Student: The target is the probable chemoreceptor glutamine deamidase CheD.

Target sequence: MKVKKIGMADLGALKAPGILTTLGLGSCVGIALYDTVNQIAGLAHIMLPSSKEIRNNKNKAKFADTAIDILVDEMIKLGAKKNNIRAKIAGGSQMFSFNIKNDILKIGERNVEATKKKLRDLNIEIVAEDTGGNYGRTIELDAKDGSLCVKTIGHGSKVI

Starting minibinder: MSYREQIEVLTKEVRRLKRQLREMERSGKYSEEDLAIQRGEIDEFKVRRQIAREKLAIEEANQ

Folding the sequences together gives this model.
């Protein structure tokens, strides 16, 4: 059984059987895409909402607006059909311990909003979500059935 | 918030999370999975701080 670990600002896909995992989702968002018919899974770990706001945007997996395109393309190369792809998302927590009045530092919320916008633009339905809060997460996406296990500190795990 | 201010805030948060990690380790109440999650958050803050440093350098070079 294949386990593919996806690092920060990275993405990957695999065909069943196998598990995609990524650690340490704070304000980052884990974007889990799954083709329910062909059993092809994809996972992206994005850090920033838009590639258009930053000059150094060579790593397209870092941004919500570009990572999803690349991930969908990788899944299609493995045999996925775009119309079968559904999404689950997790992460996007508020990381700071003090009140921050400047909305530009609400990166977690901005990442979630940008992720939702991009998925909407691609007509990819979000079927489950575990976003926000003030704690870190680890996620595991199982290509067998598209289940997403979400683990948080001190709370065990849940499947969405 | 300026990039300089972002760097300062991120540095404070890295220190806070590292202290919290040491407390978690000392307590013995947290699994290795819990510790890995906390370490991942620390790494995220460090990467965000490095991004802010790079942006600040570009901004200052353009002035």
């Amino acid at each position: 059984m294949k386990v593919k670990k996806i690092g920060m600002a990275d993405l990957g896909a695999l065909k069943a059987p196998g598990i995609l995992t990524t650690l340490g989702l704070g304000s980052c968002v884990g974007i889990a895409l799954y083709d329910t018919v062909n059993q092809i899974a994809g996972l992206a770990h994005i850090m920033l909402p838009s590639s258009k706001e930053i000059r150094n945007n060579k790593n397209k997996a870092k941004f919500a607006d570009t990572a999803i395109d690349i991930l969908v393309d990788e899944m299609i190369k493995l045999g996925a059909k775009k119309n079968n792809i559904r999404a689950k998302i997790a992460g996007g927590s508020q990381m700071f311990s003090f009140n921050i009045k400047n909305d530009i530092l609400k990166i977690g919320e901005r990442n979630v909003e940008a992720t939702k916008k991009k998925l909407r633009d691609l007509n990819i339905e979000i079927v489950a979500e575990d976003t926000g809060g003030n704690y870190g997460r680890t996620i595991e996406l199982d290509a067998k059935d598209g289940s997403l296990c979400v683990k948080t500190i001190g709370h065990g795990s849940k499947v969405i | 918030m300026s990039y300089r201010e972002q760097i300062e805030v991120l540095t404070k948060e890295v220190r806070r999370l590292k202290r919290q990690l040491r407390e978690m380790e000392r307590s013995g109440k947290y699994s290795e999975e819990d510790l890995a999650i906390q370490r991942g958050e620390i790494d995220e803050f460090k990467v965000r701080r490095q991004i802010a440093r790079e942006k600040l350098a570009i901004e200052e070079a353009n002035q």

Tutor: All structures and outcomes here come from computed predictions, not from measurements of binding.

Student: What does Glu13Gln do to the starting binder?

Tutor: The modelled interaction stays about the same. Glu13, in the binder's first helix, lies against target Phe96 and hydrogen bonds to Ser97. With glutamine the pose shifts, and those contacts give way to one with target Phe98. The starting design remains the incumbent.

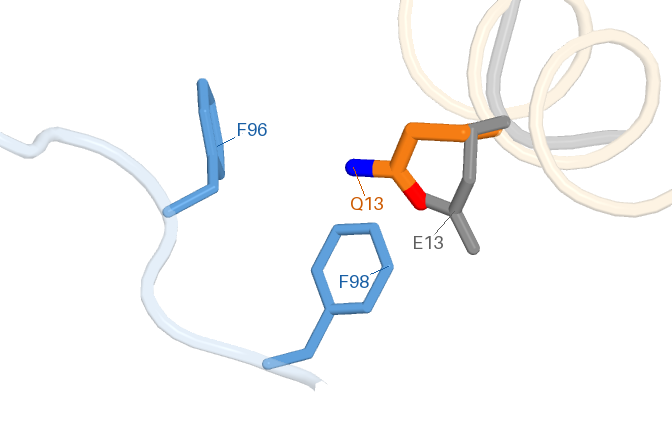
Glu13Gln beside target Phe96 and Phe98, with the old binder laid onto the new pose, the old side chain gray, the new one orange and target residues blue. Each close-up shows one of several predicted models, with close polar atoms joined by dashes; the text goes by what most predictions agree on, which may be fewer bonds.

Student: What about Ile37Lys/Phe45Arg, in the second helix?

Tutor: The modelled interaction gets weaker, so neither is kept. Ile37 rests on target Gly136, Arg137, Thr138, Thr152 and Ile153, while Phe45 meets target Met95. The variant cannot be placed reliably. Putting charges into two nonpolar contacts is plausibly costly, but this round cannot divide the blame.

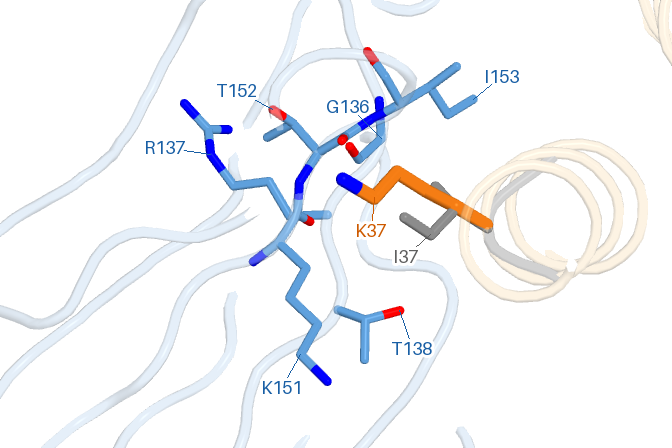
Ile37Lys laid onto the earlier pose, near target Gly136, Arg137, Thr138 and Ile153.

Student: How does Leu10Val/Ile51Met fare?

Tutor: It weakens the modelled interaction, and the incumbent stays. Leu10 in the first helix contacts target Phe96, and Ile51 in the second only grazes target Lys62. There is no dependable pose for the variant. Valine may be too short to reach Phe96, though the methionine could also be responsible.

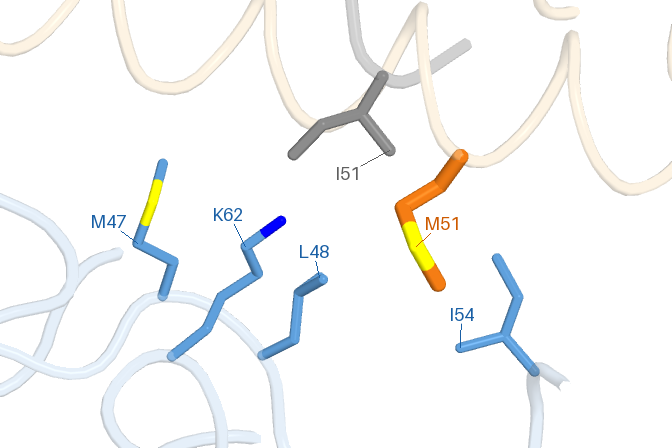
Ile51Met with target Met47, Leu48, Ile54 and Lys62.

Student: And Met1Leu, at the binder's amino terminus?

Tutor: The modelled interaction is essentially unchanged. Both hydrophobic side chains lean on target Leu105, so they seem to do the same job. Met1 stays.

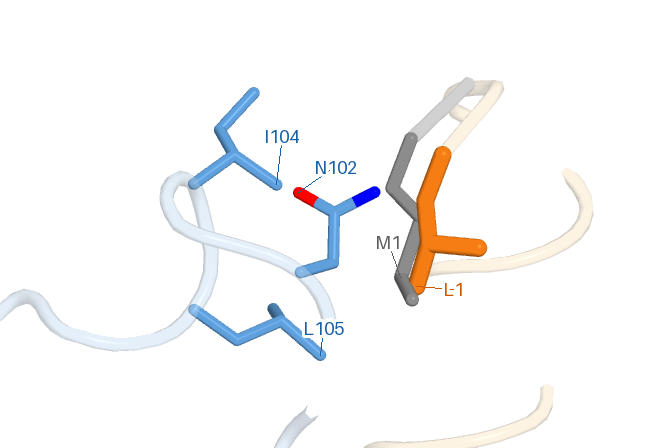
Met1Leu near target Asn102, Ile104 and Leu105.

Student: What happens with Leu10Phe/Arg48Tyr?

Tutor: The modelled interaction gets stronger, and this variant becomes the incumbent. Phe10 retains leucine's contact with target Phe96 and also reaches Ile107. In the second helix, Arg48 hydrogen bonds to target Ser27 and the Met47 backbone while lying against Met47 and Ile107. Tyr48 keeps the backbone bond and that packing, touches Ser27 without bonding to it, and adds target Leu48. Nearby, binder Ile51 also meets Leu48, while binder Glu44 loses its bond to the Ser27 side chain.

Aromatic rings probably suit this largely hydrophobic surface, and tyrosine can still donate a hydrogen bond. Because the replacements arrive together, neither can take the credit alone.

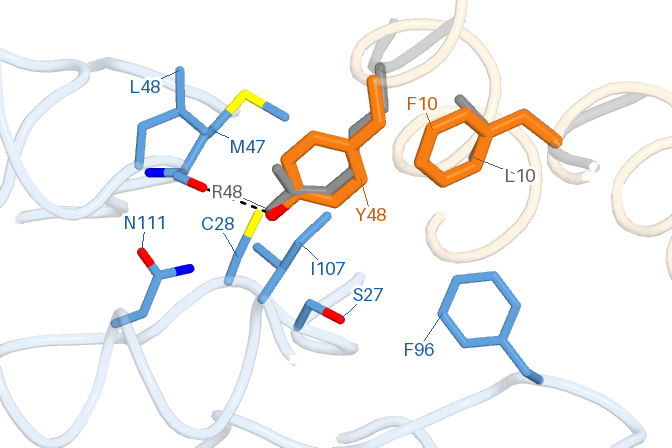
Leu10Phe/Arg48Tyr among target Ser27, Met47, Leu48, Phe96 and Ile107.

Student: What does Glu44Asp do to that design?

Tutor: The modelled interaction becomes much weaker. Glu44, in the second helix, sits against the target loop of Gly26, Ser27 and Cys28 and hydrogen bonds along its backbone. The aspartate variant has no trustworthy pose. Aspartate has the same charge but is one carbon shorter, which suggests that the carboxylate needs glutamate's reach to engage the loop. Glu44 is retained.

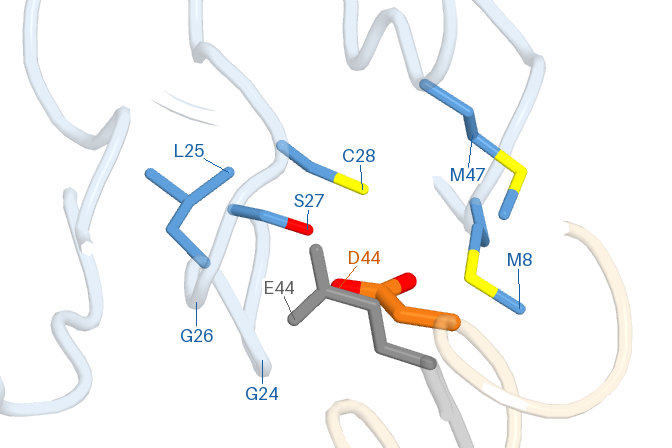
Glu44Asp beside target Met8, Gly26, Ser27 and Cys28.

Student: What if Glu13Gln is made in the current incumbent?

Tutor: There is little change in the modelled interaction. Here Glu13 touches target Phe96 and Phe98 and hydrogen bonds to Ser97. Gln13 keeps Phe96 and bonds to the target's Met95 backbone instead. The negative charge appears dispensable in both backgrounds, but the replacement is not carried forward.

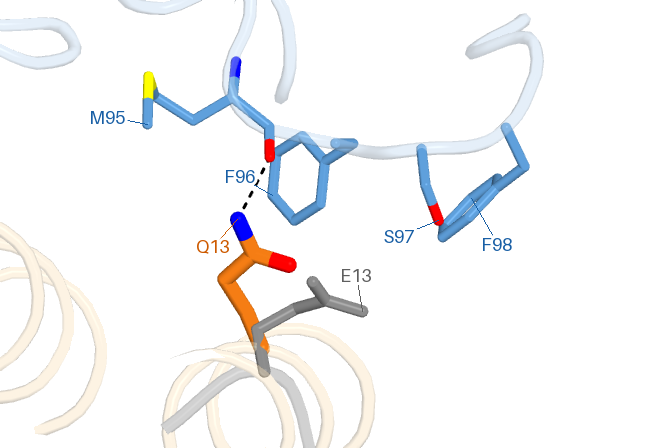
Glu13Gln with target Met95, Phe96, Ser97 and Phe98.

Student: How about Glu54Ser?

Tutor: The modelled interaction holds level, and the incumbent stands. Glu54, toward the end of the second helix, only brushes target Asn56, and serine makes no consistent contact. There seems to be little to lose at that position in this design.

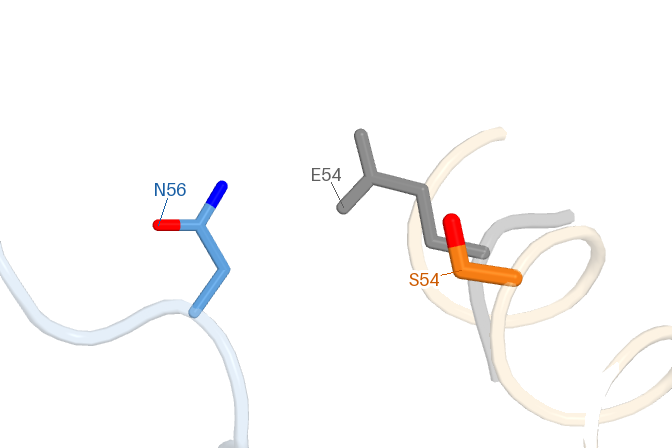
Glu54Ser near target Asn56.

Student: What comes of Val47Gly?

Tutor: A much stronger modelled interaction, and a new incumbent. Val47, in the second helix, presses on target Met47, whereas glycine hardly reaches target Met8 or Met47. The added contacts lie elsewhere: binder Met24 meets target Ile153, binder Asp34 hydrogen bonds to the backbone of target Gly154, and binder Glu41 meets target Gly24.

Glycine usually destabilizes a helix, so something presumably outweighs that cost. One inference is that valine props the helix away from the target, and removing the side chain lets other residues settle in.

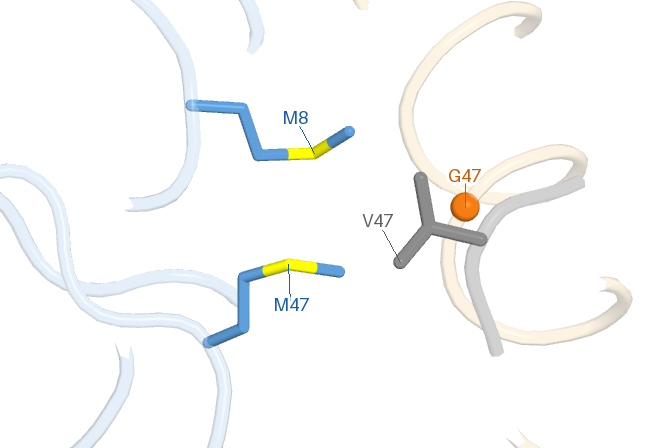
Val47Gly facing target Met8 and Met47.

Student: And Gly47Phe, at the same position?

Tutor: That makes the modelled interaction weaker, so Gly47 stays. The ring reaches target Met47, Leu48 and Lys62. However, binder Glu41 loses its contact with target Gly24 and its bond to the Leu25 backbone, and binder Tyr48 loses target Cys28. This fits the idea that bulk here disturbs the seating of the helix, even when the side chain makes contacts of its own.

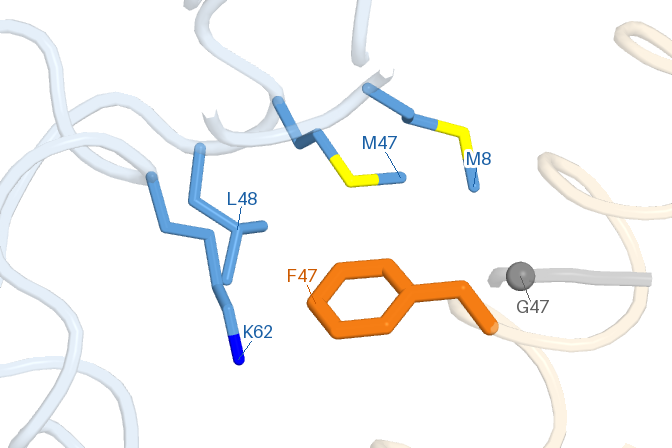
Gly47Phe with target Met8, Met47, Leu48 and Lys62.

Student: What is the effect of Glu41Leu?

Tutor: The modelled interaction strengthens, and Leu41 joins the incumbent. Glu41, in the second helix, lies against target Gly24, Met95 and Gly136 and hydrogen bonds to the backbone of Leu25 and Gly26. Leucine gives up those bonds but stays against Met95 and Gly136. Farther off, binder Met1 gains target Asn102 and Ile104, binder Val9 trades target Phe98 for Leu105, and binder Glu13 loses its bonds to target Ser97.

Glutamate's hydrogen bonds may not repay the cost of stripping water from its charge here. Leucine could fill the space without that penalty.

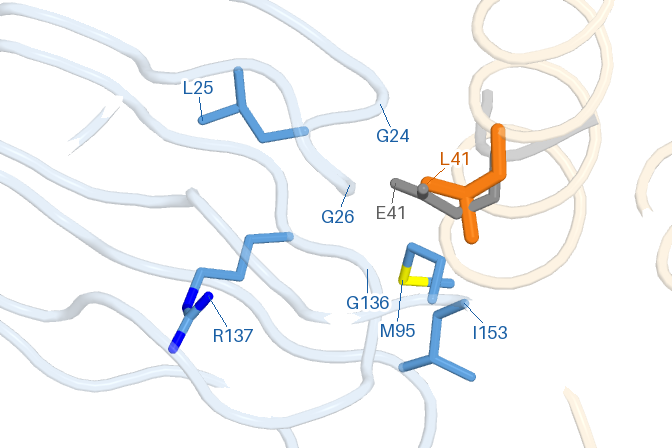
Glu41Leu among target Gly24, Leu25, Gly26, Met95 and Gly136.

Student: How does Lys55Glu turn out?

Tutor: The modelled interaction gets stronger, so it is carried forward. Lys55, late in the second helix, touches target Ile54. Glutamate keeps that contact, adds target Arg55, and hydrogen bonds to the backbone of Arg55 and Asn56. Binder Glu54 now bonds to Asn56 too, and binder Ile51 meets target Lys62. A carboxylate can accept hydrogen bonds from backbone amides, which lysine's side chain cannot, and it is probably more comfortable beside an arginine.

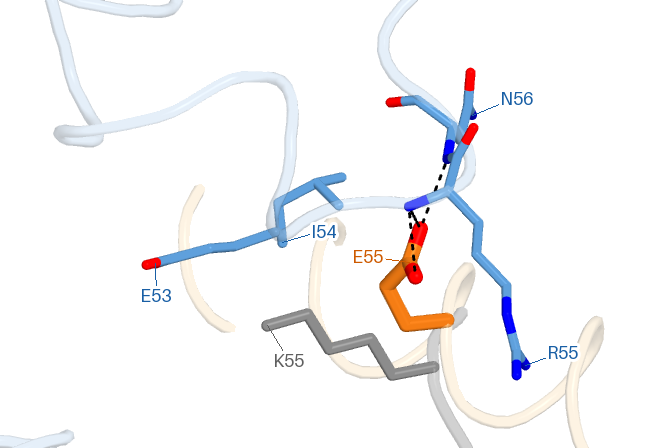
Lys55Glu beside target Glu53, Ile54, Arg55 and Asn56.

Student: What about Arg16Ser, in the first helix?

Tutor: It leaves the modelled interaction about where it is. Arg16 hydrogen bonds to the backbone of target Met95 and rests on Ser97. Serine bonds to Ser97 instead, while binder Val9 and Lys12 pick up target Phe98 and binder Glu13 regains a bond to the Ser97 backbone. These exchanges may simply balance. The incumbent keeps Arg16.

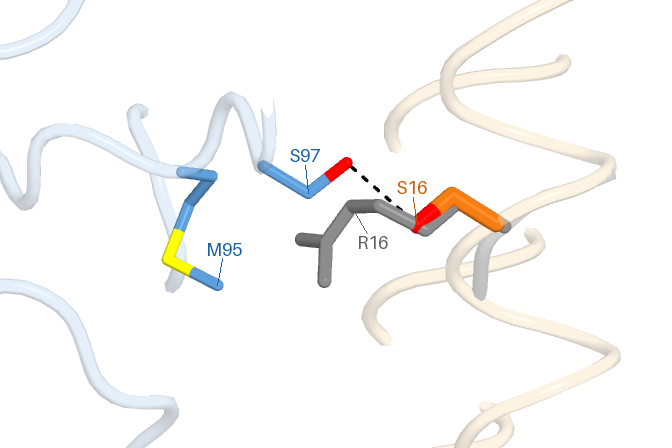
Arg16Ser with target Met95 and Ser97.

Student: What does the round with Val9Leu/Asn62Met show?

Tutor: No appreciable change in the modelled interaction, and neither is adopted. Val9, in the first helix, touches target Phe96 and Leu105, while leucine touches only Leu105. Near the binder's carboxyl terminus, Asn62 has no lasting contact, and methionine reaches target Arg55. The replacements could each be neutral or could offset one another.

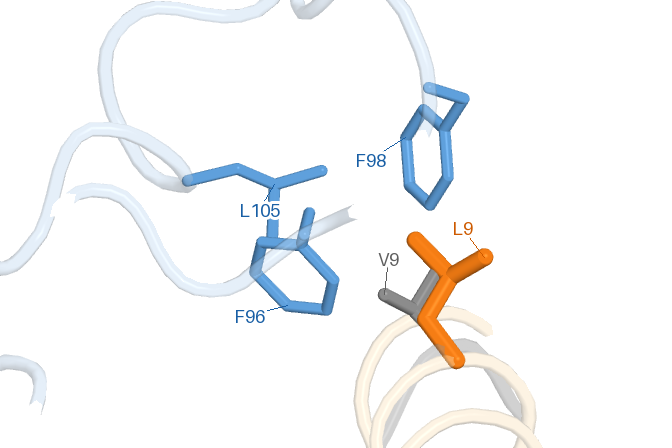
Val9Leu near target Phe96, Phe98 and Leu105.

Student: And Tyr48Ala?

Tutor: The modelled interaction is weaker, so Tyr48 stays. Tyrosine fits against target Ser27, Met47, Leu48 and Ile107 and bonds to the Met47 backbone, whereas alanine scarcely reaches Met47. Binder Glu13 recovers its bonds to target Ser97, apparently without making up the loss. This single replacement supports a contribution from tyrosine, although it does not tell us how tyrosine alone compares with arginine.

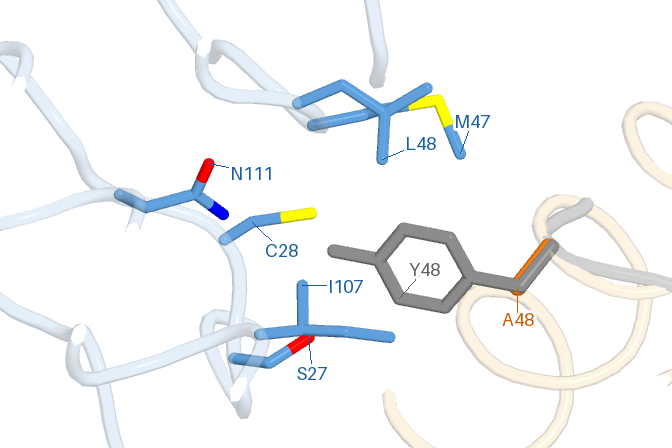
Tyr48Ala among target Ser27, Met47, Leu48 and Ile107.

Student: What happens with Glu13Leu?

Tutor: The modelled interaction is much the same, and the incumbent stays. In this design Glu13 only rests on target Phe96. Leucine keeps that and adds Met95, while binder Arg16 loses target Ser97 and binder Ile37 loses target Leu23. Together with the glutamine rounds, this suggests that position 13 accepts charged, polar or hydrophobic side chains of similar size.

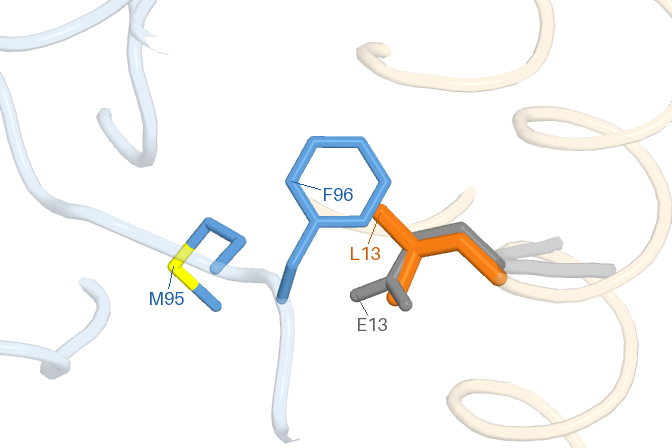
Glu13Leu beside target Met95 and Phe96.

Student: Which design ranks highest overall?

Tutor: The one carrying Leu10Phe/Glu41Leu/Val47Gly/Arg48Tyr/Lys55Glu. Its modelled interaction is much stronger than the starting design's, and its interface is predicted with confidence.

Final sequence: MSYREQIEVFTKEVRRLKRQLREMERSGKYSEEDLAIQRGLIDEFKGYRQIAREELAIEEANQ

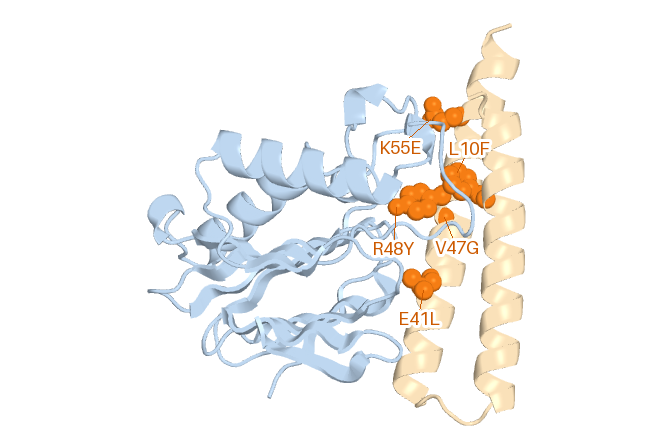
The whole final complex, with the target pale blue, the binder pale orange and the side chains that differ from the start as orange spheres.

Student: So what does this target want from a binder?

Tutor: The predictions favor an interface carried mainly by the binder's second helix. They favor glutamate at 44 to reach the backbone of target Gly26 through Cys28, and glutamate at 55 for the backbone of target Arg55 and Asn56. They prefer leucine at 41 against target Met95 and Gly136, glycine at 47 opposite target Met47, and tyrosine at 48 to combine packing with a hydrogen bond. Hydrophobic residues at binder positions 10, 37 and 45 also appear suitable, though that evidence comes only from paired replacements. Binder positions 1, 9, 13, 16, 54 and 62 tolerate the changes tried.

The predictions argue against shortening the binder's Glu44, putting valine or phenylalanine at 47, cutting Tyr48 back to alanine, keeping glutamate at 41 or lysine at 55, and placing positive charges at 37 and 45 together.